Student: A proline sits in a loop of our target, a cystatin domain-containing protein from Eumetazoa, and a nanobody wraps around it. What makes up this site?

The target is: MLRGGIGEVKPATPEVQELCNQLKADAEKHSGENYDEFVALEYKTQVVAGTNYFIKVCVGSESYIHLRVYQPLPHTKQPPQLSSCQMSKAKHDEISYF

The starting nanobody is: QVQLVESGGGLVQAGGSLRLSCAASGSISNIYIMGWYRQAPGKQRELVAAIYTDGSTLYADSVKGRFTISRDNAKNTVYLQMNSLKPGDTAVYYCNLQMLEDKRAYFYWGQGTQVTVSS

This is the structural model for those sequences.
């Protein structure tokens, strides 16, 4: 049994959307795309030294990506970081560890 | 500008019911999520329920089976039917919506409506 495993799915929150907004440019650089939409829909978390977020993002009509975002502990005052992306996801693809 | 107005709060005895409504007005574009959060004094704001454009829903474990979220897309309105109310449901209830603006999404909040459940 993994400690700090990935949690249950939750609907996007203002905080999660703000993480996505801060990292939109990084995601576009990774994919080579210019996204007309960047809408967080749902997410899962994993407790580490900080928090890993695994976020389903709508980037257009029937176009989805998953983001892995690392948010360091608040007292470190470090910005969130885009750890990786999964492109070409479907609307109902389950958010999984990656 | 988007404005959200909650209504339907009040004082109710334990076991009773209330129906909250939240109407959005102003410059409204694509709404992806509408939801209800609540905050009791001295506690963090917590999710109660959310509903997506396709009608799918997510509920906090503490309200499953007692609360039902629904939306009327034509009126840009979200509802929360609250049944079997408990004193622990006492809080200010806020609605919110997630809307696309300038290629990014943002959440907008109402000012809240008080729900008080007496024992």
């Amino acid at each position: 049994m993994l400690r700090g495993g990935i949690g249950e799915v939750k609907p996007a929150t203002p905080e999660v959307q703000e993480l996505c907004n801060q990292l939109k440019a990084d995601a576009e650089k990774h994919s080579g795309e210019n996204y007309d939409e960047f809408v967080a829909l749902e997410y899962k978390t994993q407790v580490v030294a900080g928090t890993n977020y695994f976020i389903k993002v709508c980037v257009g009509s029937e176009s989805y990506i998953h983001l892995r975002v690392y948010q360091p502990l608040p007292h470190t005052k470090q910005p969130p970081q885009l750890s990786s992306c999964q492109m070409s996801k479907a609307k109902h693809d389950e958010i999984s560890y990656f | 500008q988007v404005q959200l107005v909650e209504s339907g709060g009040g004082l109710v005895q334990a076991g009773g019911s209330l129906r909250l409504s939240c109407a959005a007005s102003g410059s409204i574009s694509n709404i992806y999520i509408m939801g209800w959060y609540r905050q009791a004094p001295g506690k963090q704001r917590e999710l109660v329920a959310a509903i997506y454009t396709d009608g799918s829903t997510l509920y906090a474990d503490s309200v499953k089976g007692r609360f039902t979220i629904s939306r009327d897309n034509a009126k840009n309105t979200v509802y929360l039917q609250m049944n079997s109310l408990k004193p622990g449901d006492t809080a200010v209830y806020y609605c919110n919506l997630q809307m696309l603006e300038d290629k990014r999404a943002y959440f907008y909040w109402g000012q809240g409506t008080q729900v008080t459940v007496s024992s």

Tutor: That is target Pro11, covered by binder Leu47, Ala50 and Leu58, numbering each chain sequentially rather than by antibody convention. The target also offers hydrophobic Val39 and Leu41 on a strand, with charged residues nearby. All structures and outcomes here are computed, not measured, and reflect how a prediction rates each mutant's interface.

Student: What does Lys103Phe do in the binder's CDR3?

Tutor: It is expected to hurt. Phenylalanine still touches target Asp36, but the lysine's salt bridge to it is gone, as are backbone hydrogen bonds involving target Phe38 and Asn21. A ring probably cannot replace a positive charge beside that acid.

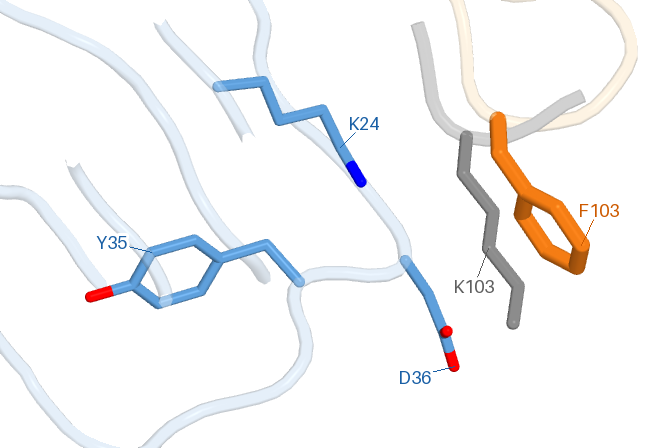
Lys103Phe near target Tyr35 and Asp36, with the old side chain gray, the new one orange and target residues blue. Throughout, dashed lines are the polar contacts of just the one model drawn; a bond that most other predictions lack is treated as absent in the text.

Student: And Asp54Thr + Leu58Phe + Arg104Lys + Phe107Met?

Tutor: That is predicted to bind far worse than the start. It removes the acid paired with target Lys91 and the ring lying along target Ala12 to Pro14. The mutant cannot be placed reliably, so its new contacts are unknown.

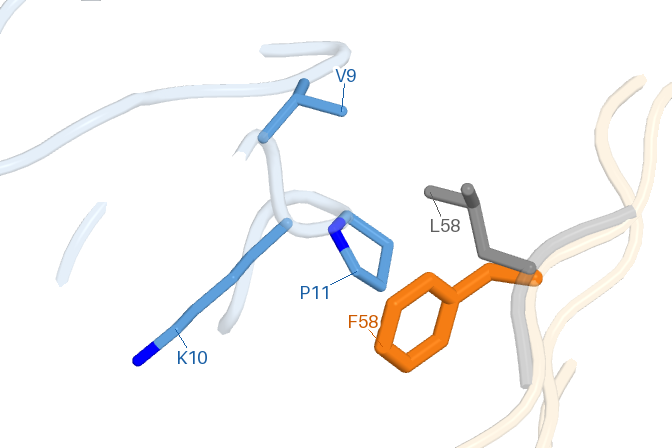
Leu58Phe, overlaid on the starting pose, near target Val9, Lys10 and Pro11.

Student: What about Tyr32Arg + Asp54Thr + Tyr106Asp + Phe107Met?

Tutor: These are expected to hurt badly, and no dependable pose emerges. Binder Tyr32 normally hydrogen-bonds to target Glu37, while binder Tyr106 only grazes the surface. Two changes recur from the previous mutant, but neither is isolated.

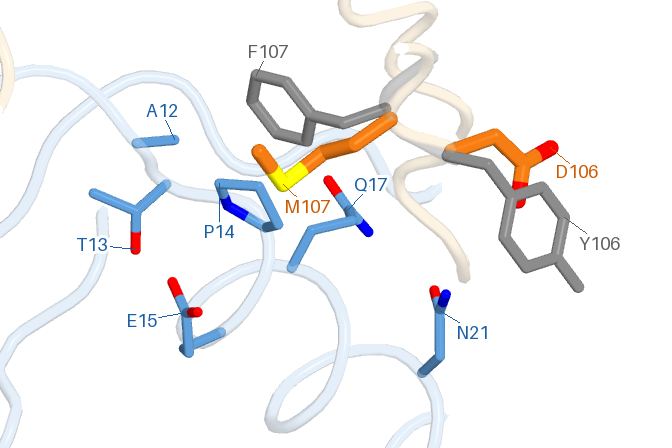
Phe107Met and Tyr106Asp, overlaid on the starting pose, near target Pro14, Gln17 and Asn21.

Student: Gln98Lys by itself?

Tutor: Predicted binding is far worse. The glutamine hydrogen-bonds to target Gln17 and the Ala40 backbone, and rests against target Val39. The mutant's placement is uncertain, but a charge may be hard to accommodate in that partly hydrophobic spot.

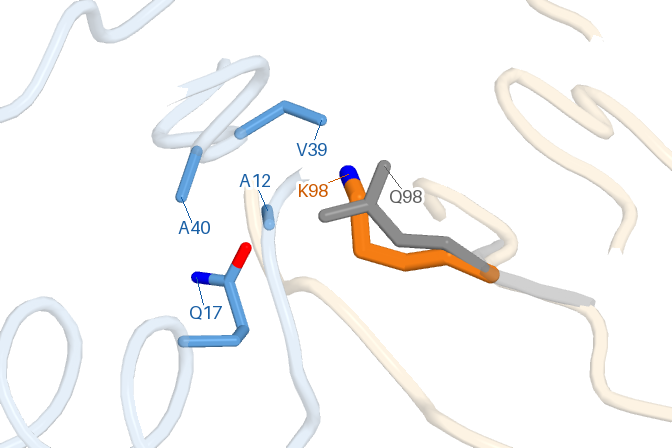
Gln98Lys, overlaid on the starting pose, near target Gln17, Val39 and Ala40.

Student: How does Leu58Met + Lys103Val + Phe107Ile fare?

Tutor: It is predicted to bind much worse, with no trustworthy arrangement to inspect. Valine cannot form a salt bridge with target Asp36, and isoleucine lacks a flat face for target Pro14; either might contribute.

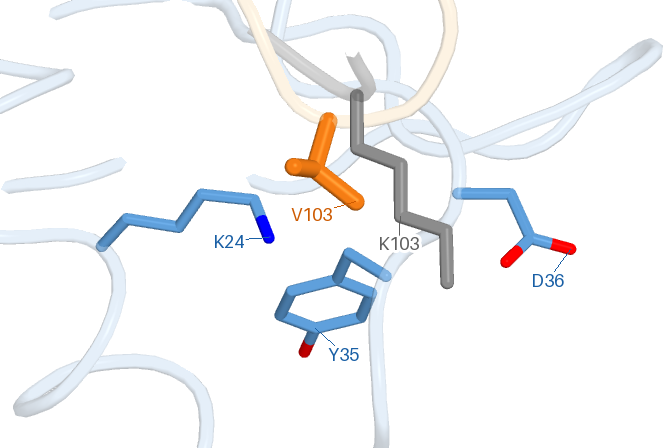
Lys103Val, overlaid on the starting pose, near target Tyr35 and Asp36.

Student: And Tyr32Leu, in CDR1?

Tutor: That change is expected to hurt. Leucine loses the hydrogen bond to target Glu37 and only brushes target Val39 and Leu41, while binder Tyr52 also lets go of Leu41. Tyrosine's reach and hydroxyl both seem useful.

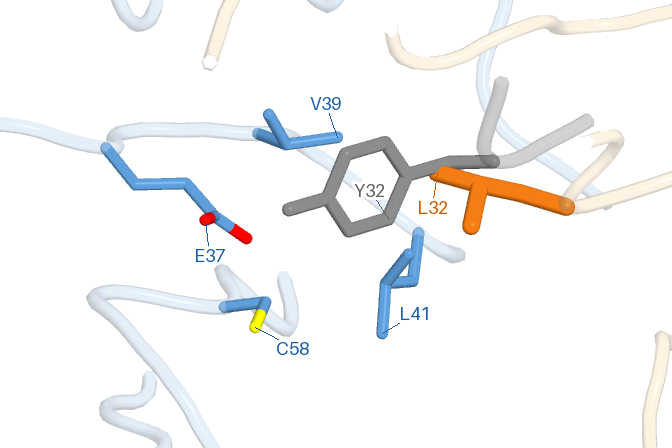
Tyr32Leu near target Glu37, Val39 and Leu41.

Student: Gln98Ser + Ala105Glu + Tyr106Val?

Tutor: Much worse binding is predicted, so the start remains the current lead. Serine may be too short for the glutamine's hydrogen bonds, and glutamate may crowd the alanine's place against target Gln17 and Val39. Without a reliable pose, that is conjecture.

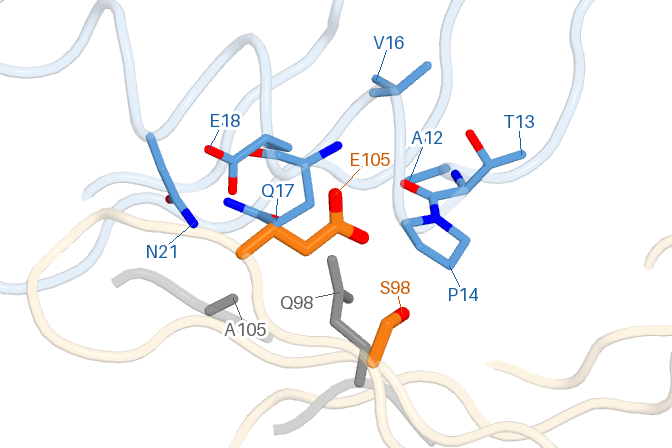
Ala105Glu and Gln98Ser, overlaid on the starting pose, near target Gln17, Glu18 and Asn21.

Student: What happens with Tyr52Arg, in CDR2?

Tutor: It is predicted to bind better and becomes the current lead. Tyrosine's packing and backbone hydrogen bond with target Leu41 give way to a salt bridge with target Glu42, plausibly the source of the gain. The pose also shifts: binder Tyr32 moves its hydrogen bond from target Glu37 to Glu42, and binder Ile33 moves from target Leu41 to Pro11.

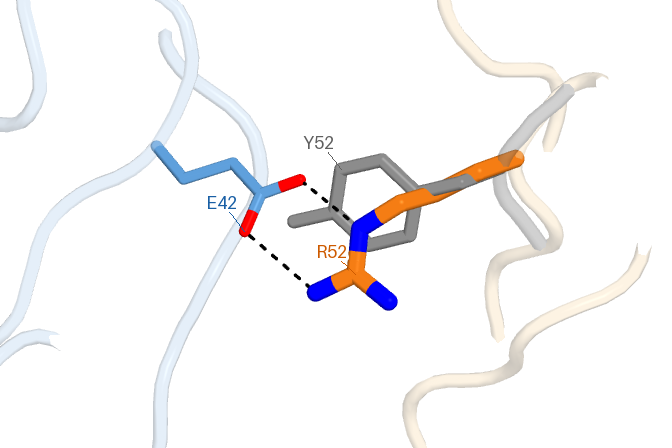
Tyr52Arg beside target Glu42, with the old binder overlaid on the new pose.

Student: From there, Arg52Asn + Lys103Leu + Phe107Leu?

Tutor: The set is expected to hurt greatly. It strips the charges that pair with target Glu42 and Asp36, along with the ring against target Pro14. No credible pose shows what replaces them.

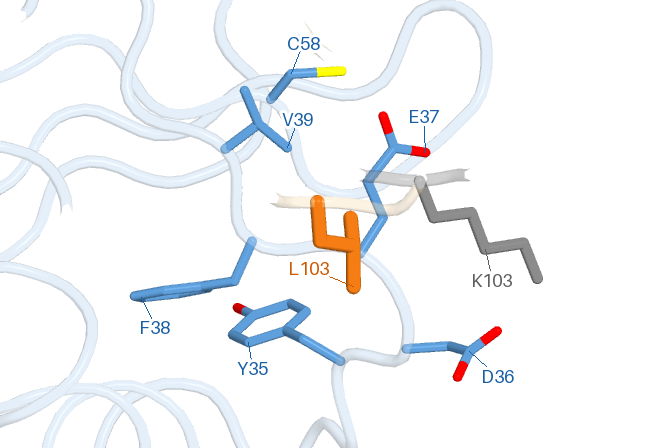
Lys103Leu, overlaid on the lead's pose, near target Asp36 and Glu37.

Student: And Ile33Tyr + Lys103Asn + Arg104Ile + Phe107Leu?

Tutor: This mutant is predicted to bind far worse, and its position is unresolved. Asparagine offers target Asp36 no countercharge, and tyrosine may be too bulky where isoleucine meets target Pro11, but the causes cannot be separated.

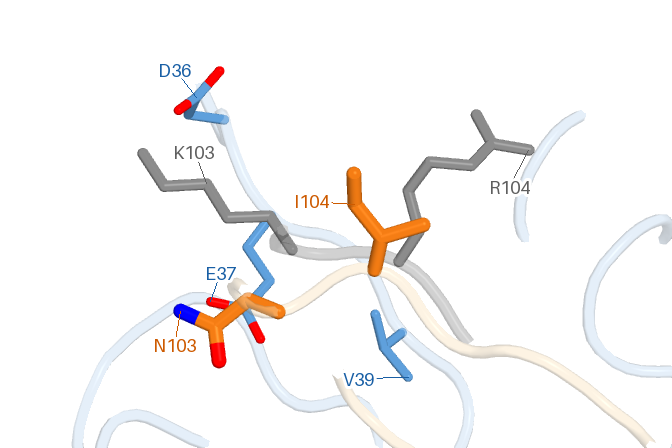
Lys103Asn and Arg104Ile, overlaid on the lead's pose, near target Asp36, Glu37 and Val39.

Student: What about Thr53Asp + Asp54Tyr + Arg104Lys?

Tutor: Together they are expected to help, and all three join the current lead. Binder position 53 goes from no steady contact to a salt bridge with target Lys91. At 54, where aspartate only skims target His92, tyrosine lies against both Lys91 and His92. Position 104 hardly reaches target Val39 either way, so the CDR2 pair is the likelier cause.

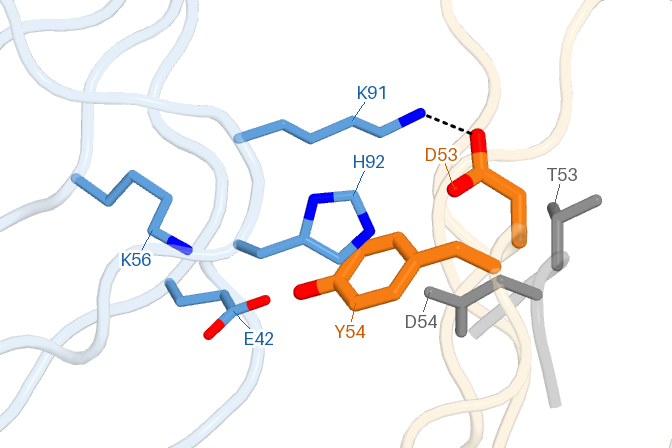
Asp54Tyr and Thr53Asp near target Lys91 and His92.

Student: Tyr54Phe + Leu58Met + Leu100Tyr + Phe107Leu?

Tutor: Predicted binding is much worse. Phe54 keeps the tyrosine's partners, but Met58 trades target Pro11 for Glu42, Tyr100 leaves target Leu41 for Glu37 and Val39, and Leu107 loses target Ala12. Thinner coverage of the proline loop may be part of the cost.

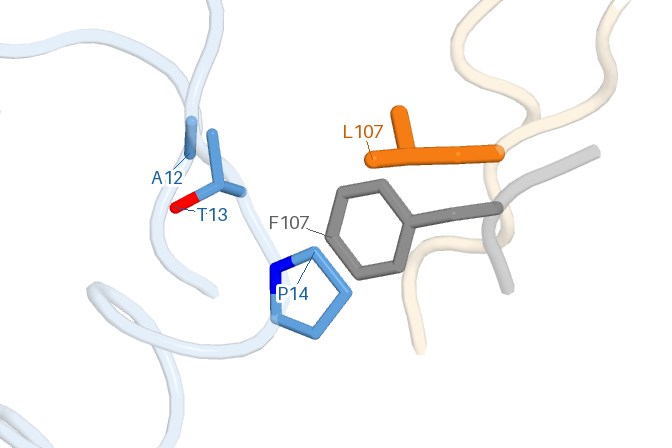
Phe107Leu near target Ala12, Thr13 and Pro14.

Student: How about Tyr32Arg + Asp53Gly + Tyr54Leu + Phe107Glu?

Tutor: They are expected to hurt severely, leaving no convincing pose. The first three replace side chains gathered around target Lys91, removing its acidic partner and adding a positive charge. Glutamate also seems a poor substitute for a ring against target Pro14.

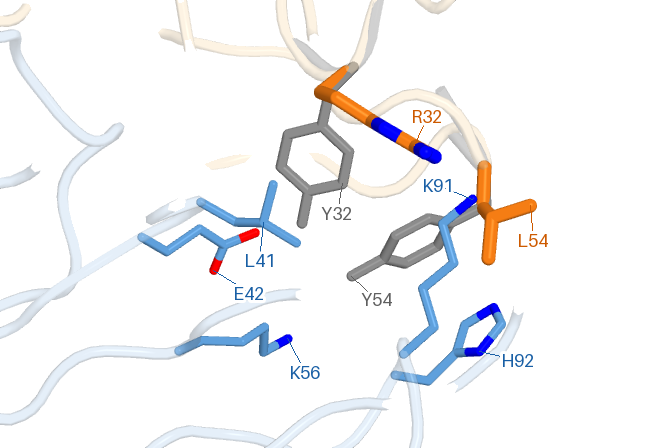
Tyr32Arg and Tyr54Leu, overlaid on the lead's pose, near target Glu42, Lys91 and His92.

Student: And Ile33Ser + Asp53Pro + Leu58Phe?

Tutor: That is predicted to bind far worse. Serine scarcely reaches target Pro11, proline loses the bridge to target Lys91, and phenylalanine sits on target Glu8 instead of Val9 and Pro11. Binder Ala50 gains contact with Pro11, and Arg52 pairs with target Glu94 while nearing positive Lys56, apparently without compensating.

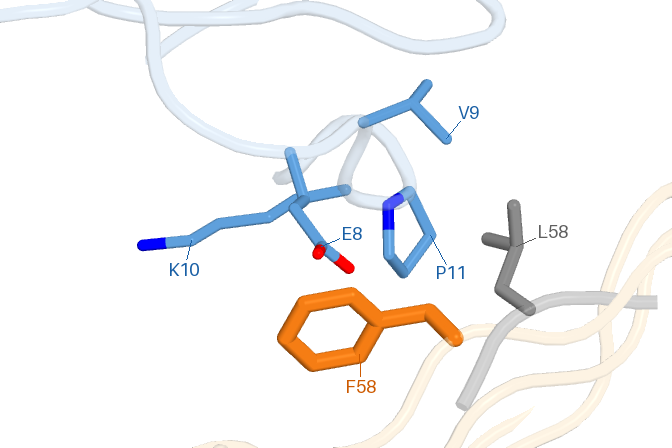
Leu58Phe near target Glu8, Val9 and Pro11.

Student: Tyr54Asp + Gln98Lys + Lys104Arg + Phe107Glu?

Tutor: Far worse binding is predicted. Asp54 loses the packing against target Lys91, and Glu107 keeps only a glancing contact with target Pro14. Lys98 hydrogen-bonds to the target backbone at Ala12 instead of Ala40. Replacing two rings with acids probably sacrifices useful surface.

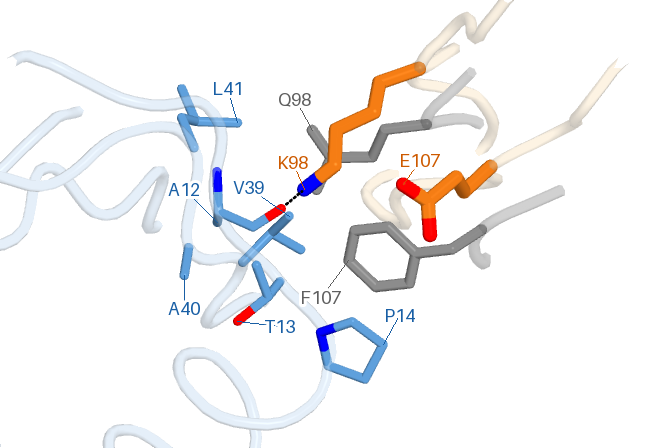
Gln98Lys and Phe107Glu near target Ala12, Pro14 and Ala40.

Student: What about Ile33Val + Leu58Met + Gln98Met + Phe107Trp?

Tutor: This mutant is predicted to bind better and becomes the current lead. Val33 stays on target Pro11, while Met58 adds target Lys10 and Glu42 to leucine's contacts. Met98 exchanges the hydrogen bond to target Ala40 for packing against Leu41. Trp107 still covers target Ala12 to Pro14 and adds a hydrogen bond to the Ala12 backbone, which phenylalanine's ring cannot offer. No single change can take the credit.

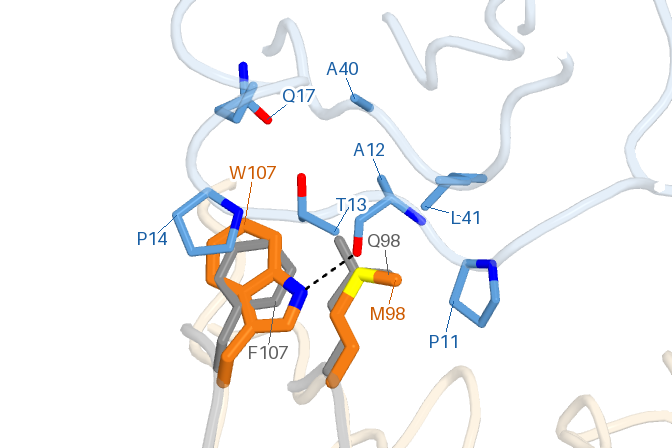
Phe107Trp and Gln98Met near target Ala12, Pro14, Ala40 and Leu41.

Student: And Tyr32Arg + Tyr54His + Leu100Ile + Trp107Tyr?

Tutor: These are expected to hurt. Arg32 hydrogen-bonds to target Tyr64 instead of Glu42 and sits near target Lys91, which may repel it. Tyr107 loses target Ala12, Ile100 moves from target Leu41 to Val39, and His54 keeps the tyrosine's partners.

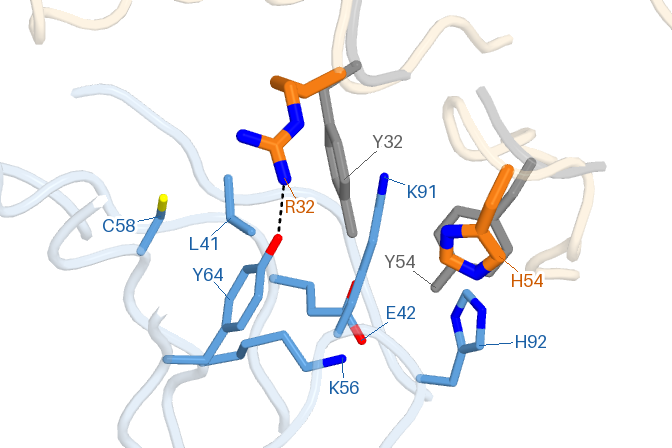
Tyr32Arg and Tyr54His near target Glu42, Tyr64, Lys91 and His92.

Student: Which design comes out best overall?

Tutor: The one carrying Ile33Val + Tyr52Arg + Thr53Asp + Asp54Tyr + Leu58Met + Gln98Met + Arg104Lys + Phe107Trp. It is predicted to bind far better than the start, with a confidently modelled interface.

Its sequence is: QVQLVESGGGLVQAGGSLRLSCAASGSISNIYVMGWYRQAPGKQRELVAAIRDYGSTMYADSVKGRFTISRDNAKNTVYLQMNSLKPGDTAVYYCNLMMLEDKKAYWYWGQGTQVTVSS

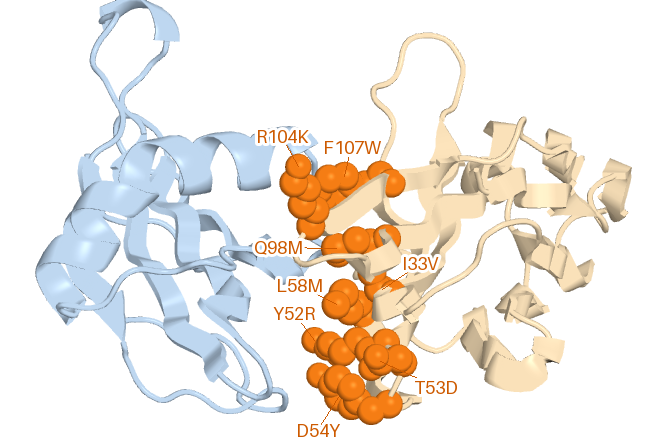
The final complex, with the target pale blue, the binder pale orange and side chains that differ from the start as orange spheres.

Student: So what does this target want from a binder?

Tutor: The predictions favor matched charges: binder Arg52 for target Glu42, Lys103 for target Asp36, and Asp53 for target Lys91. The first two have support from single changes. They also favor aromatic rings, with Tyr32 over target Leu41 and Glu42, Tyr54 against target Lys91 and His92, and Trp107 along target Ala12 to Pro14. Nonpolar side chains at binder positions 33, 47, 50 and 58 surround target Pro11, and those at 98 and 100 cover target Leu41. Methionine at 58 appears in losing mutants too, so its own value is uncertain.

The predictions disfavor lysine at binder position 98, leucine at 32, and losing the charge at 103. On the weaker evidence of combined changes, they also argue against arginine at 32, near target Lys91, and against any nonaromatic side chain at 107.